# Reading the interface between a minibinder and Endonuclease V

The starting design is a helical minibinder of 66 residues that rests against its target, Endonuclease V, through its second and fourth helices.

Target sequence: MTRINVVAPTELSRQHLVAEYRELPRIFNLVRKAIERGERPDLLAIPEYTLGRGHVRFFYPRLLYLADRQAALVAEMQARGYAPFYTEHPTITHADIPREWWSDWLPDEHAYAINRARIAERS

Starting binder sequence: SDILAIAEALHNEYDLPLIIIMATEYPEDYKAIIAEAKKNGFTDELKDKINKTLTRIYIEKFVGNQ

Computed backbone of the complex, before any changes:
Amino acid sequence: MTRINVVAPTELSRQHLVAEYRELPRIFNLVRKAIERGERPDLLAIPEYTLGRGHVRFFYPRLLYLADRQAALVAEMQARGYAPFYTEHPTITHADIPREWWSDWLPDEHAYAINRARIAERS
Amino acid sequence: SDILAIAEALHNEYDLPLIIIMATEYPEDYKAIIAEAKKNGFTDELKDKINKTLTRIYIEKFVGNQ
Repeated sequence: MTRINVVAPTELSRQHLVAEYRELPRIFNLVRKAIERGERPDLLAIPEYTLGRGHVRFFYPRLLYLADRQAALVAEMQARGYAPFYTEHPTITHADIPREWWSDWLPDEHAYAINRARIAERS
Repeated sequence: SDILAIAEALHNEYDLPLIIIMATEYPEDYKAIIAEAKKNGFTDELKDKINKTLTRIYIEKFVGNQ
């Protein structure tokens, strides 16, 4: 299952960092499939970051957050000396996705708290 | 055939360079994934297994184990 963290990439283990880097971009294709089904972006469909049902769909209308997150993951991988295959900013590589899907998002204290707790369980 | 369709799905849905590495250097993992996909399709459980396997391969080839 695709897992998008909110903590800084520097807080992630090697395994969590590489996993998120690889899995995050799959959401852009899921959005394309949602568009094909006739879906519209809806910030209220999943209004809050959650670790359960709706985790991935929460991000469908928040693609600017995901794009910036991916760039931050790439930067941290490069800082650690890892070799990321794909380094272009997702706003370039996924520019075909309509602008209304590209909202930003600022994680709140609750999002950080539940994400850190999950990461600690998995350490 | 079923095998060709499964291989095409892997190539289209996942990191193609890693799929090639898995097929050539991790053939038992590759064969197990193909067999499971043929038997049960691309269930959510299998998709999770594929992603975990590709992350492990990435780390082993390009990052280093603990």

The target's R22 sits at the centre of the interface. It forms a salt bridge with binder D15, hydrogen bonds with binder N51 and T55, and lies against binder L18 and L54. Binder P17, L18, Y58 and F62 gather around target F85, while binder T55, Y58 and I59 cover target V18. Another salt bridge joins binder E13 to target K33.

Every structure and outcome here is a computed prediction, and none comes from an experiment. Each candidate is made from the current lead, the best design so far, and compared with it. All edits are to the binder.

## 1. L54I

Is predicted binding better after L54I, or not? It is worse. L54, in helix 4, rests against target R22, and with isoleucine there the binder has no reliable placement. The two side chains are equally large, but isoleucine branches nearer the backbone, so shape may matter at this position.

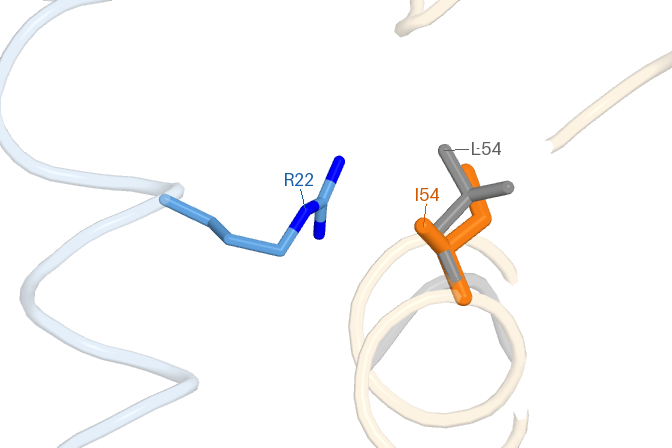
L54I beside target R22, with the old side chain in gray, the new one in orange and the target in blue. Each close-up shows one of several predicted models, with close polar atoms joined by dashes; some don't hold up in repeat predictions, and the text doesn't count them.

## 2. D15M

Would D15M make the binder hold the target any differently? Yes, it is predicted to bind more weakly. D15, in helix 2, pairs its negative charge with target R22. Neutral methionine cannot make that salt bridge, which may be why no clear bound arrangement emerges.

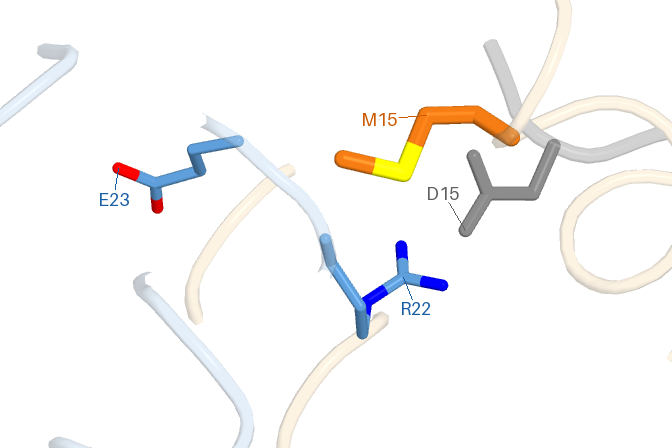
D15M with target R22 and E23.

## 3. I59F

Would I59F be likely to compromise the binder's hold? Yes, the modelled hold loosens. I59, in helix 4, fits against target R14, Q15 and V18. Phenylalanine is also hydrophobic, but its rigid ring may be too bulky for this spot, and the binder's position becomes uncertain.

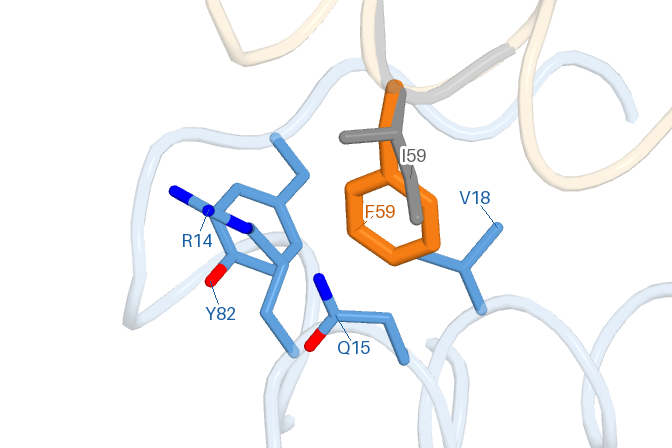
I59F laid onto the earlier pose, with target R14, Q15, V18 and Y82.

## 4. D15R

Is the D15R candidate better than the current lead, worse, or the same? It is predicted to be worse. The edit puts a positive charge where aspartate pairs with the positive target R22, and the complex cannot be modelled with confidence. Repulsion may contribute, though the methionine result suggests that losing the aspartate is enough.

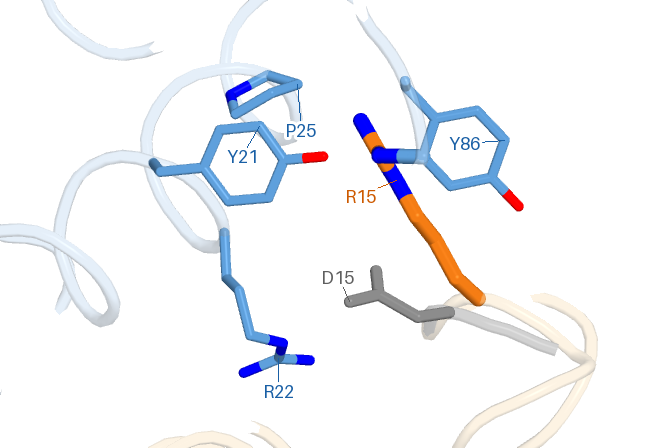
D15R with target Y21, R22, P25 and Y86.

## 5. E13A and D15G

Does binding improve with E13A and D15G together? No, the prediction is worse. Helix 2 gives up the acids that pair with target K33 and R22, and the binder finds no convincing position. Glycine also tends to destabilize helices, but the effects of the two edits cannot be separated.

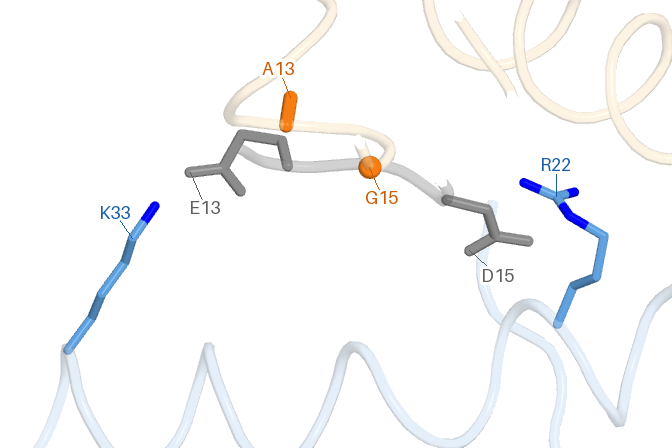
E13A and D15G with target R22 and K33.

## 6. E13L and T55I

Would E13L with T55I change how the binder binds? Yes, it is expected to bind more weakly. Leucine cannot keep E13's salt bridge to target K33. In helix 4, T55 touches target V18 and A19 and hydrogen bonds to R22, and isoleucine lacks its hydroxyl. Either loss could matter, and the new placement is too doubtful to show which.

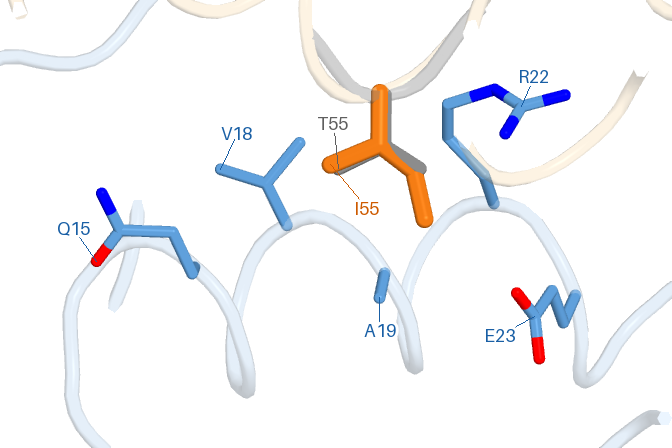
T55I laid onto the earlier pose, with target residues including V18, A19 and R22.

## 7. I6W

Is I6W likely to weaken the binder's grip? No, the predicted grip tightens, and this candidate becomes the current lead.

Position 6 lies in helix 1, where neither isoleucine nor tryptophan makes lasting contact with the target. The changes appear elsewhere. Binder E8 takes over from E13 as the salt bridge partner of target K33, and binder L10 and H11 gain backbone hydrogen bonds with target R26 and N29, respectively. The large ring may alter how helix 1 sits, but its own contacts do not explain the gain.

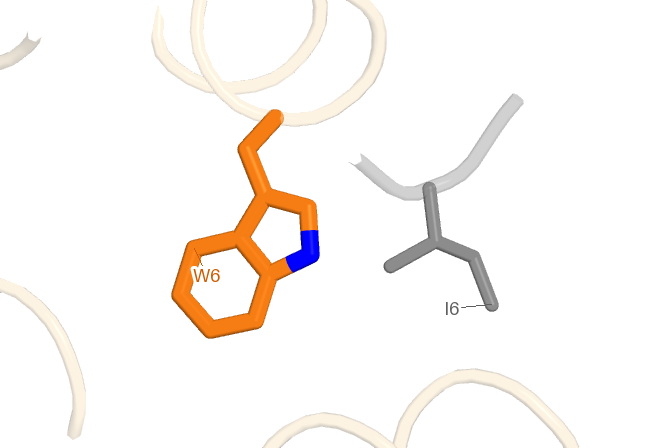
I6W with the old binder laid onto the new pose and no target residue near enough to draw.

## 8. A7E

Does A7E come out better than the current lead, worse, or the same? It comes out far worse in the prediction. A7, next to W6 in helix 1, has no consistent contact with the target, yet glutamate there leaves the binding arrangement unresolved. No direct contact accounts for this, though a larger, charged side chain might disturb the binder's own packing.

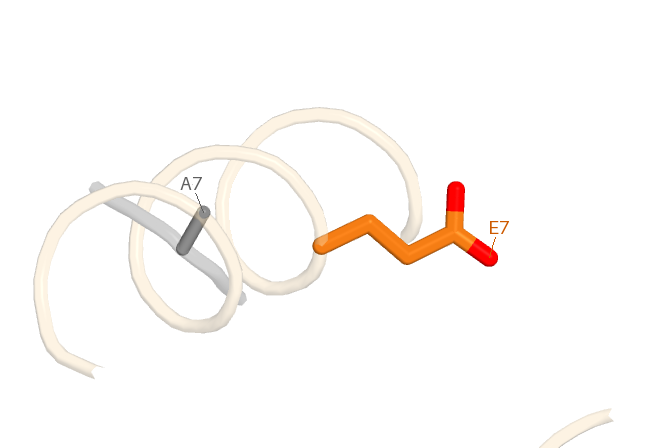
A7E laid onto the earlier pose, with no target residue near enough to draw.

## 9. N51D and I59L

Is binding better after N51D and I59L, or not? Yes, it is predicted to be far better, and both edits join W6 in the current lead.

In helix 4, N51 hydrogen bonds with target R22 and R26. Aspartate has a similar shape but carries a negative charge, and it forms salt bridges with both arginines. It also keeps a backbone hydrogen bond with R22 and adds a bond to the backbone of target M1, although it sits near the like charge of target E23. L59 touches target R14, Q15 and V18, as I59 does.

Elsewhere, binder Y14 gains hydrogen bonds to target T93 and H94, and binder P17 settles against target F85. Binder E8 loses its salt bridge to target K33, and binder Y58 loses contact with target Y21 and R22. The new charge pairing is a plausible source of the gain, but neither edit is tested alone.

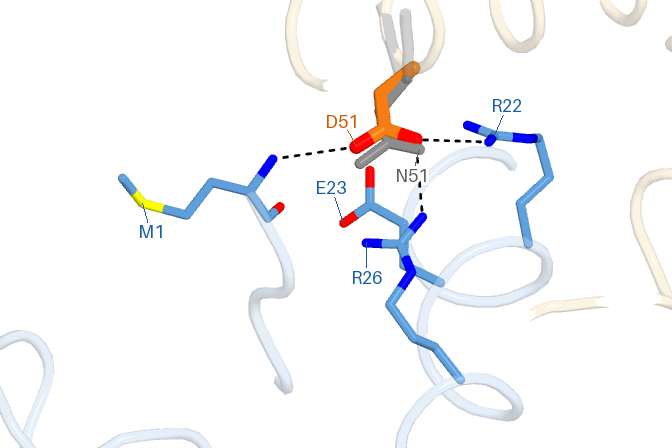
N51D with target M1, R22, E23 and R26.

## 10. D15R

Would D15R, made in this new lead, alter binding? Yes, computed binding is much weaker. D15 still pairs with target R22 in the current lead, and reversing its charge again leaves no dependable placement. Binder D51 apparently cannot stand in for it, even though both reach the same arginine.

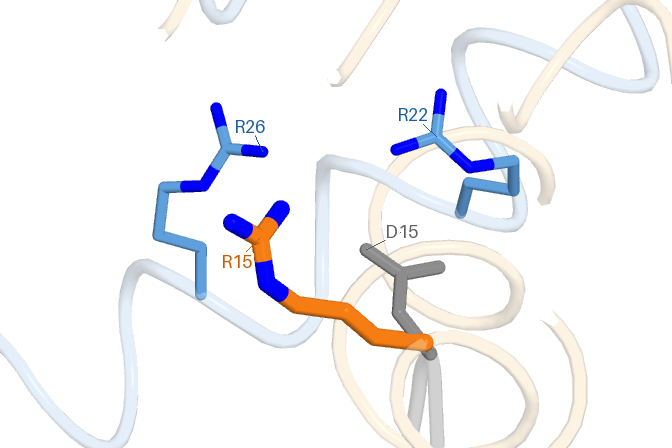
D15R laid onto the earlier pose, with target R22 and R26.

## 11. L10M and D51Q

Would L10M with D51Q compromise the hold on the target? Yes, the predicted hold suffers greatly. In helix 1, M10 keeps the backbone hydrogen bond that L10 makes with target R26. Q51 hydrogen bonds to target R22 and lies against E23, but both of D51's salt bridges and its bond to target M1 are gone. This points toward the lost charge, without ruling out a cost from methionine.

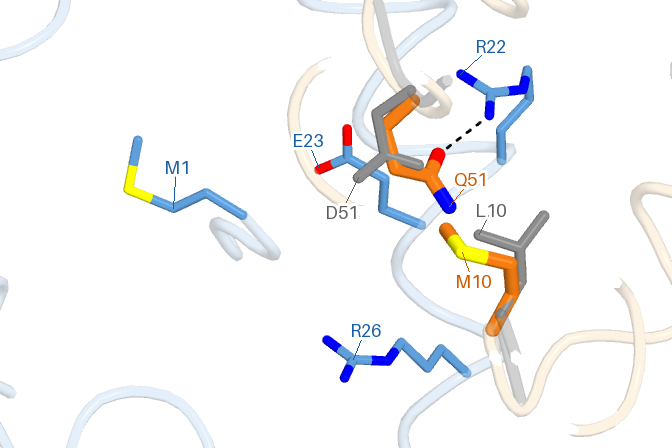
D51Q and L10M with target M1, R22, E23 and R26.

## 12. N12Q and L54Q

Is the candidate with N12Q and L54Q better, worse, or the same? It is modelled as far worse. N12, in a binder loop, hydrogen bonds to the backbone of target R22 and leans on R26, and the longer Q12 keeps only the R26 contact. Q54 still touches target R22, as leucine does, and adds a hydrogen bond to it.

Binder Y58 regains contact with target R22, but binder L10 loses its bond to target R26, and binder Y14 loses those to target T93 and H94. One or both edits may shift the stretch around the loop, at a cost that the new contacts do not repay.

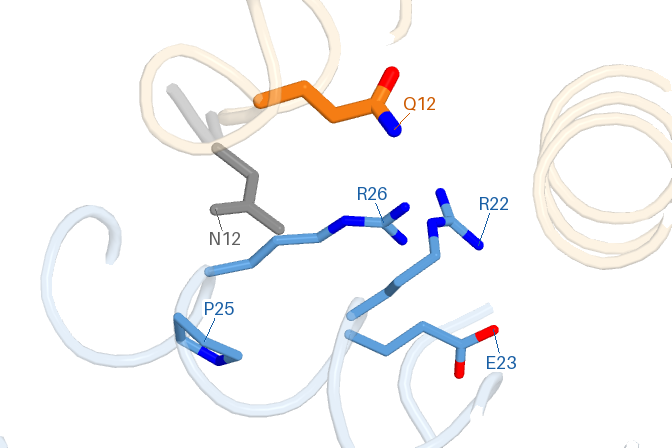
N12Q with target R22, E23, P25 and R26.

## 13. L54Y

Does L54Y improve binding, or not? It does not, and the prediction is far worse. Tyrosine puts a broad ring where leucine meets target R22, and the binder no longer docks convincingly. Together with L54I, this suggests a space suited to leucine's particular size and shape.

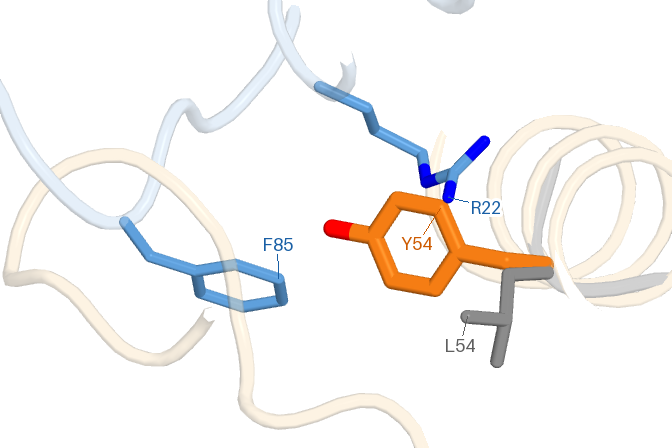
L54Y laid onto the earlier pose, with target R22 and F85.

## 14. D51W

Would D51W bind any differently from the current lead? Yes, much more weakly, according to the prediction. Tryptophan cannot reproduce aspartate's salt bridges to target R22 and R26, and no trustworthy arrangement emerges. As with glutamine, the missing charge is a likely cause, and here bulk may add to it.

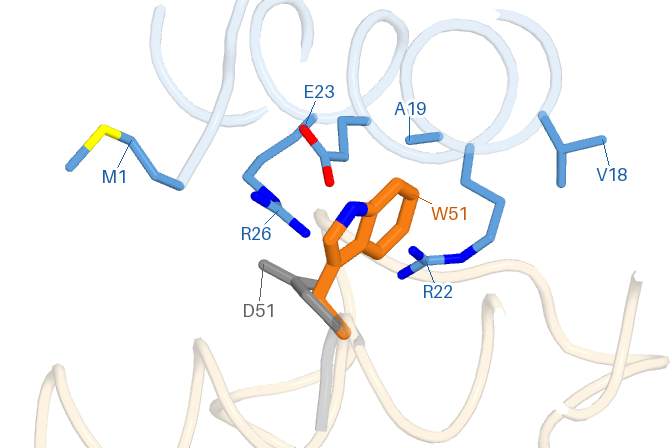
D51W laid onto the earlier pose, with target residues including M1, R22, E23 and R26.

## 15. L54I and L59F

Are L54I and L59F likely to loosen the binder's hold? Yes, the expected hold is far weaker. L54 lies against target R22, and L59 against target R14, Q15 and V18. With both replaced, the binder's position is unclear. Each new side chain also fares worse alone in the starting design, so both may fit poorly here.

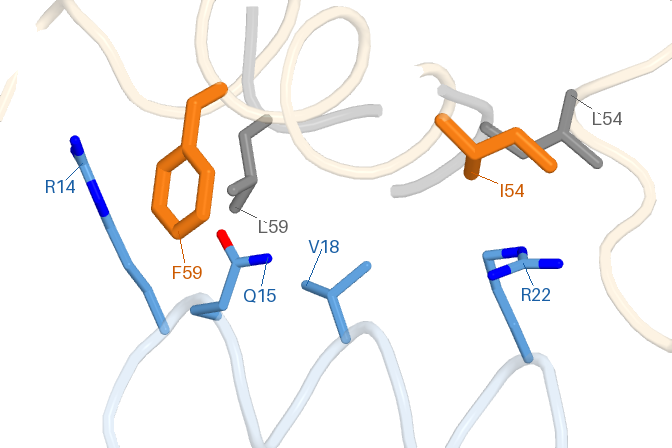
L59F and L54I laid onto the earlier pose, with target R14, Q15, V18 and R22.

## 16. E13K and L54F

Does E13K with L54F leave binding better, worse, or the same? Predicted binding is far worse. In the current lead, E13 only grazes target Y86, while L54 sits against target R22. The candidate's own contacts cannot be read reliably. Another ring at position 54 is a reasonable suspect, but the charge reversal at 13 may also count.

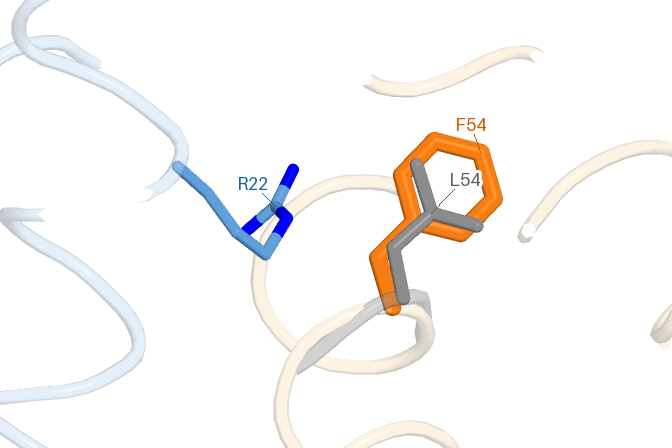
L54F with target R22.

## 17. N12K and F62Q

Is binding better after N12K and F62Q? No, it is computed to be far worse. Lysine replaces the asparagine that bonds to the backbone of target R22, bringing a positive charge near target R26. Glutamine removes the helix 4 ring that rests on target F85. The binder has no well-defined placement, and either edit could be responsible.

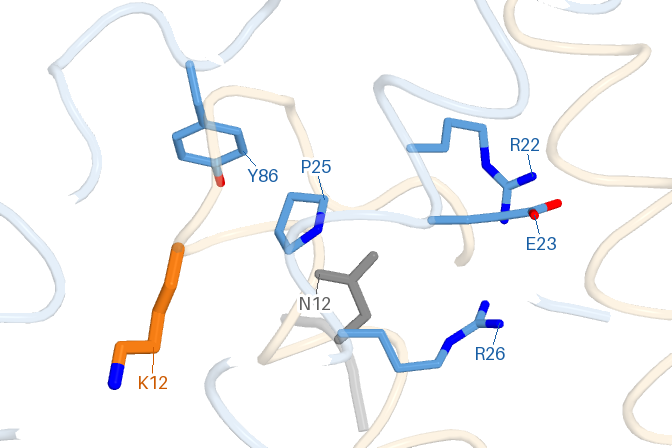
N12K laid onto the earlier pose, with target R22, E23, P25, R26 and Y86.

## The resulting design

The best design overall is candidate 9, which carries I6W, N51D and I59L. It is predicted to bind far better than the starting design, and its interface is modelled with confidence.

Final binder sequence: SDILAWAEALHNEYDLPLIIIMATEYPEDYKAIIAEAKKNGFTDELKDKIDKTLTRIYLEKFVGNQ

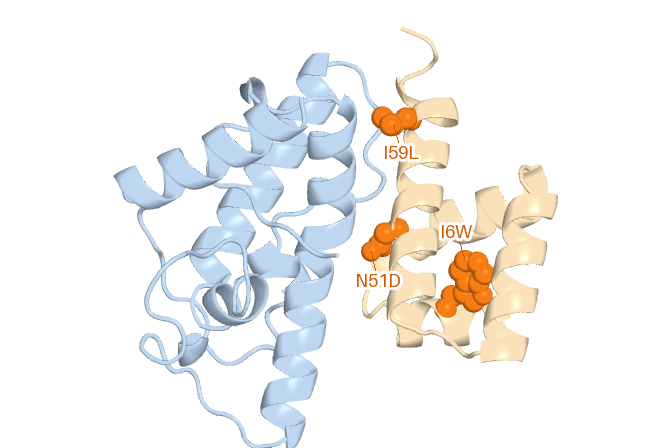
The whole final complex, with the target in pale blue, the binder in pale orange and the side chains that differ from the start as orange spheres.

## What this target wants from a binder

The predictions favor short acidic side chains facing the target's central arginines, with binder D15 paired to R22 and binder D51 to both R22 and R26. Polar contacts extend this patch, from binder N12 to the backbone of target R22, from binder T55 to R22, and from binder Y14 to target T93 and H94.

They also favor closely fitted hydrophobic side chains. Leucine is preferred at binder position 54, and leucine or isoleucine serves at 59, against target R14, Q15 and V18. Binder P17, L18, Y58 and F62 surround target F85, although none is tested alone. Away from direct contact, the predictions prefer tryptophan to isoleucine at binder position 6, and alanine to glutamate at 7.

The changes to avoid, by these predictions, are removing the negative charge at binder position 15 or 51, placing isoleucine or an aromatic ring at 54, and placing phenylalanine at 59. Replacing binder N12, T55 or F62 also looks risky, though that evidence comes only from paired edits.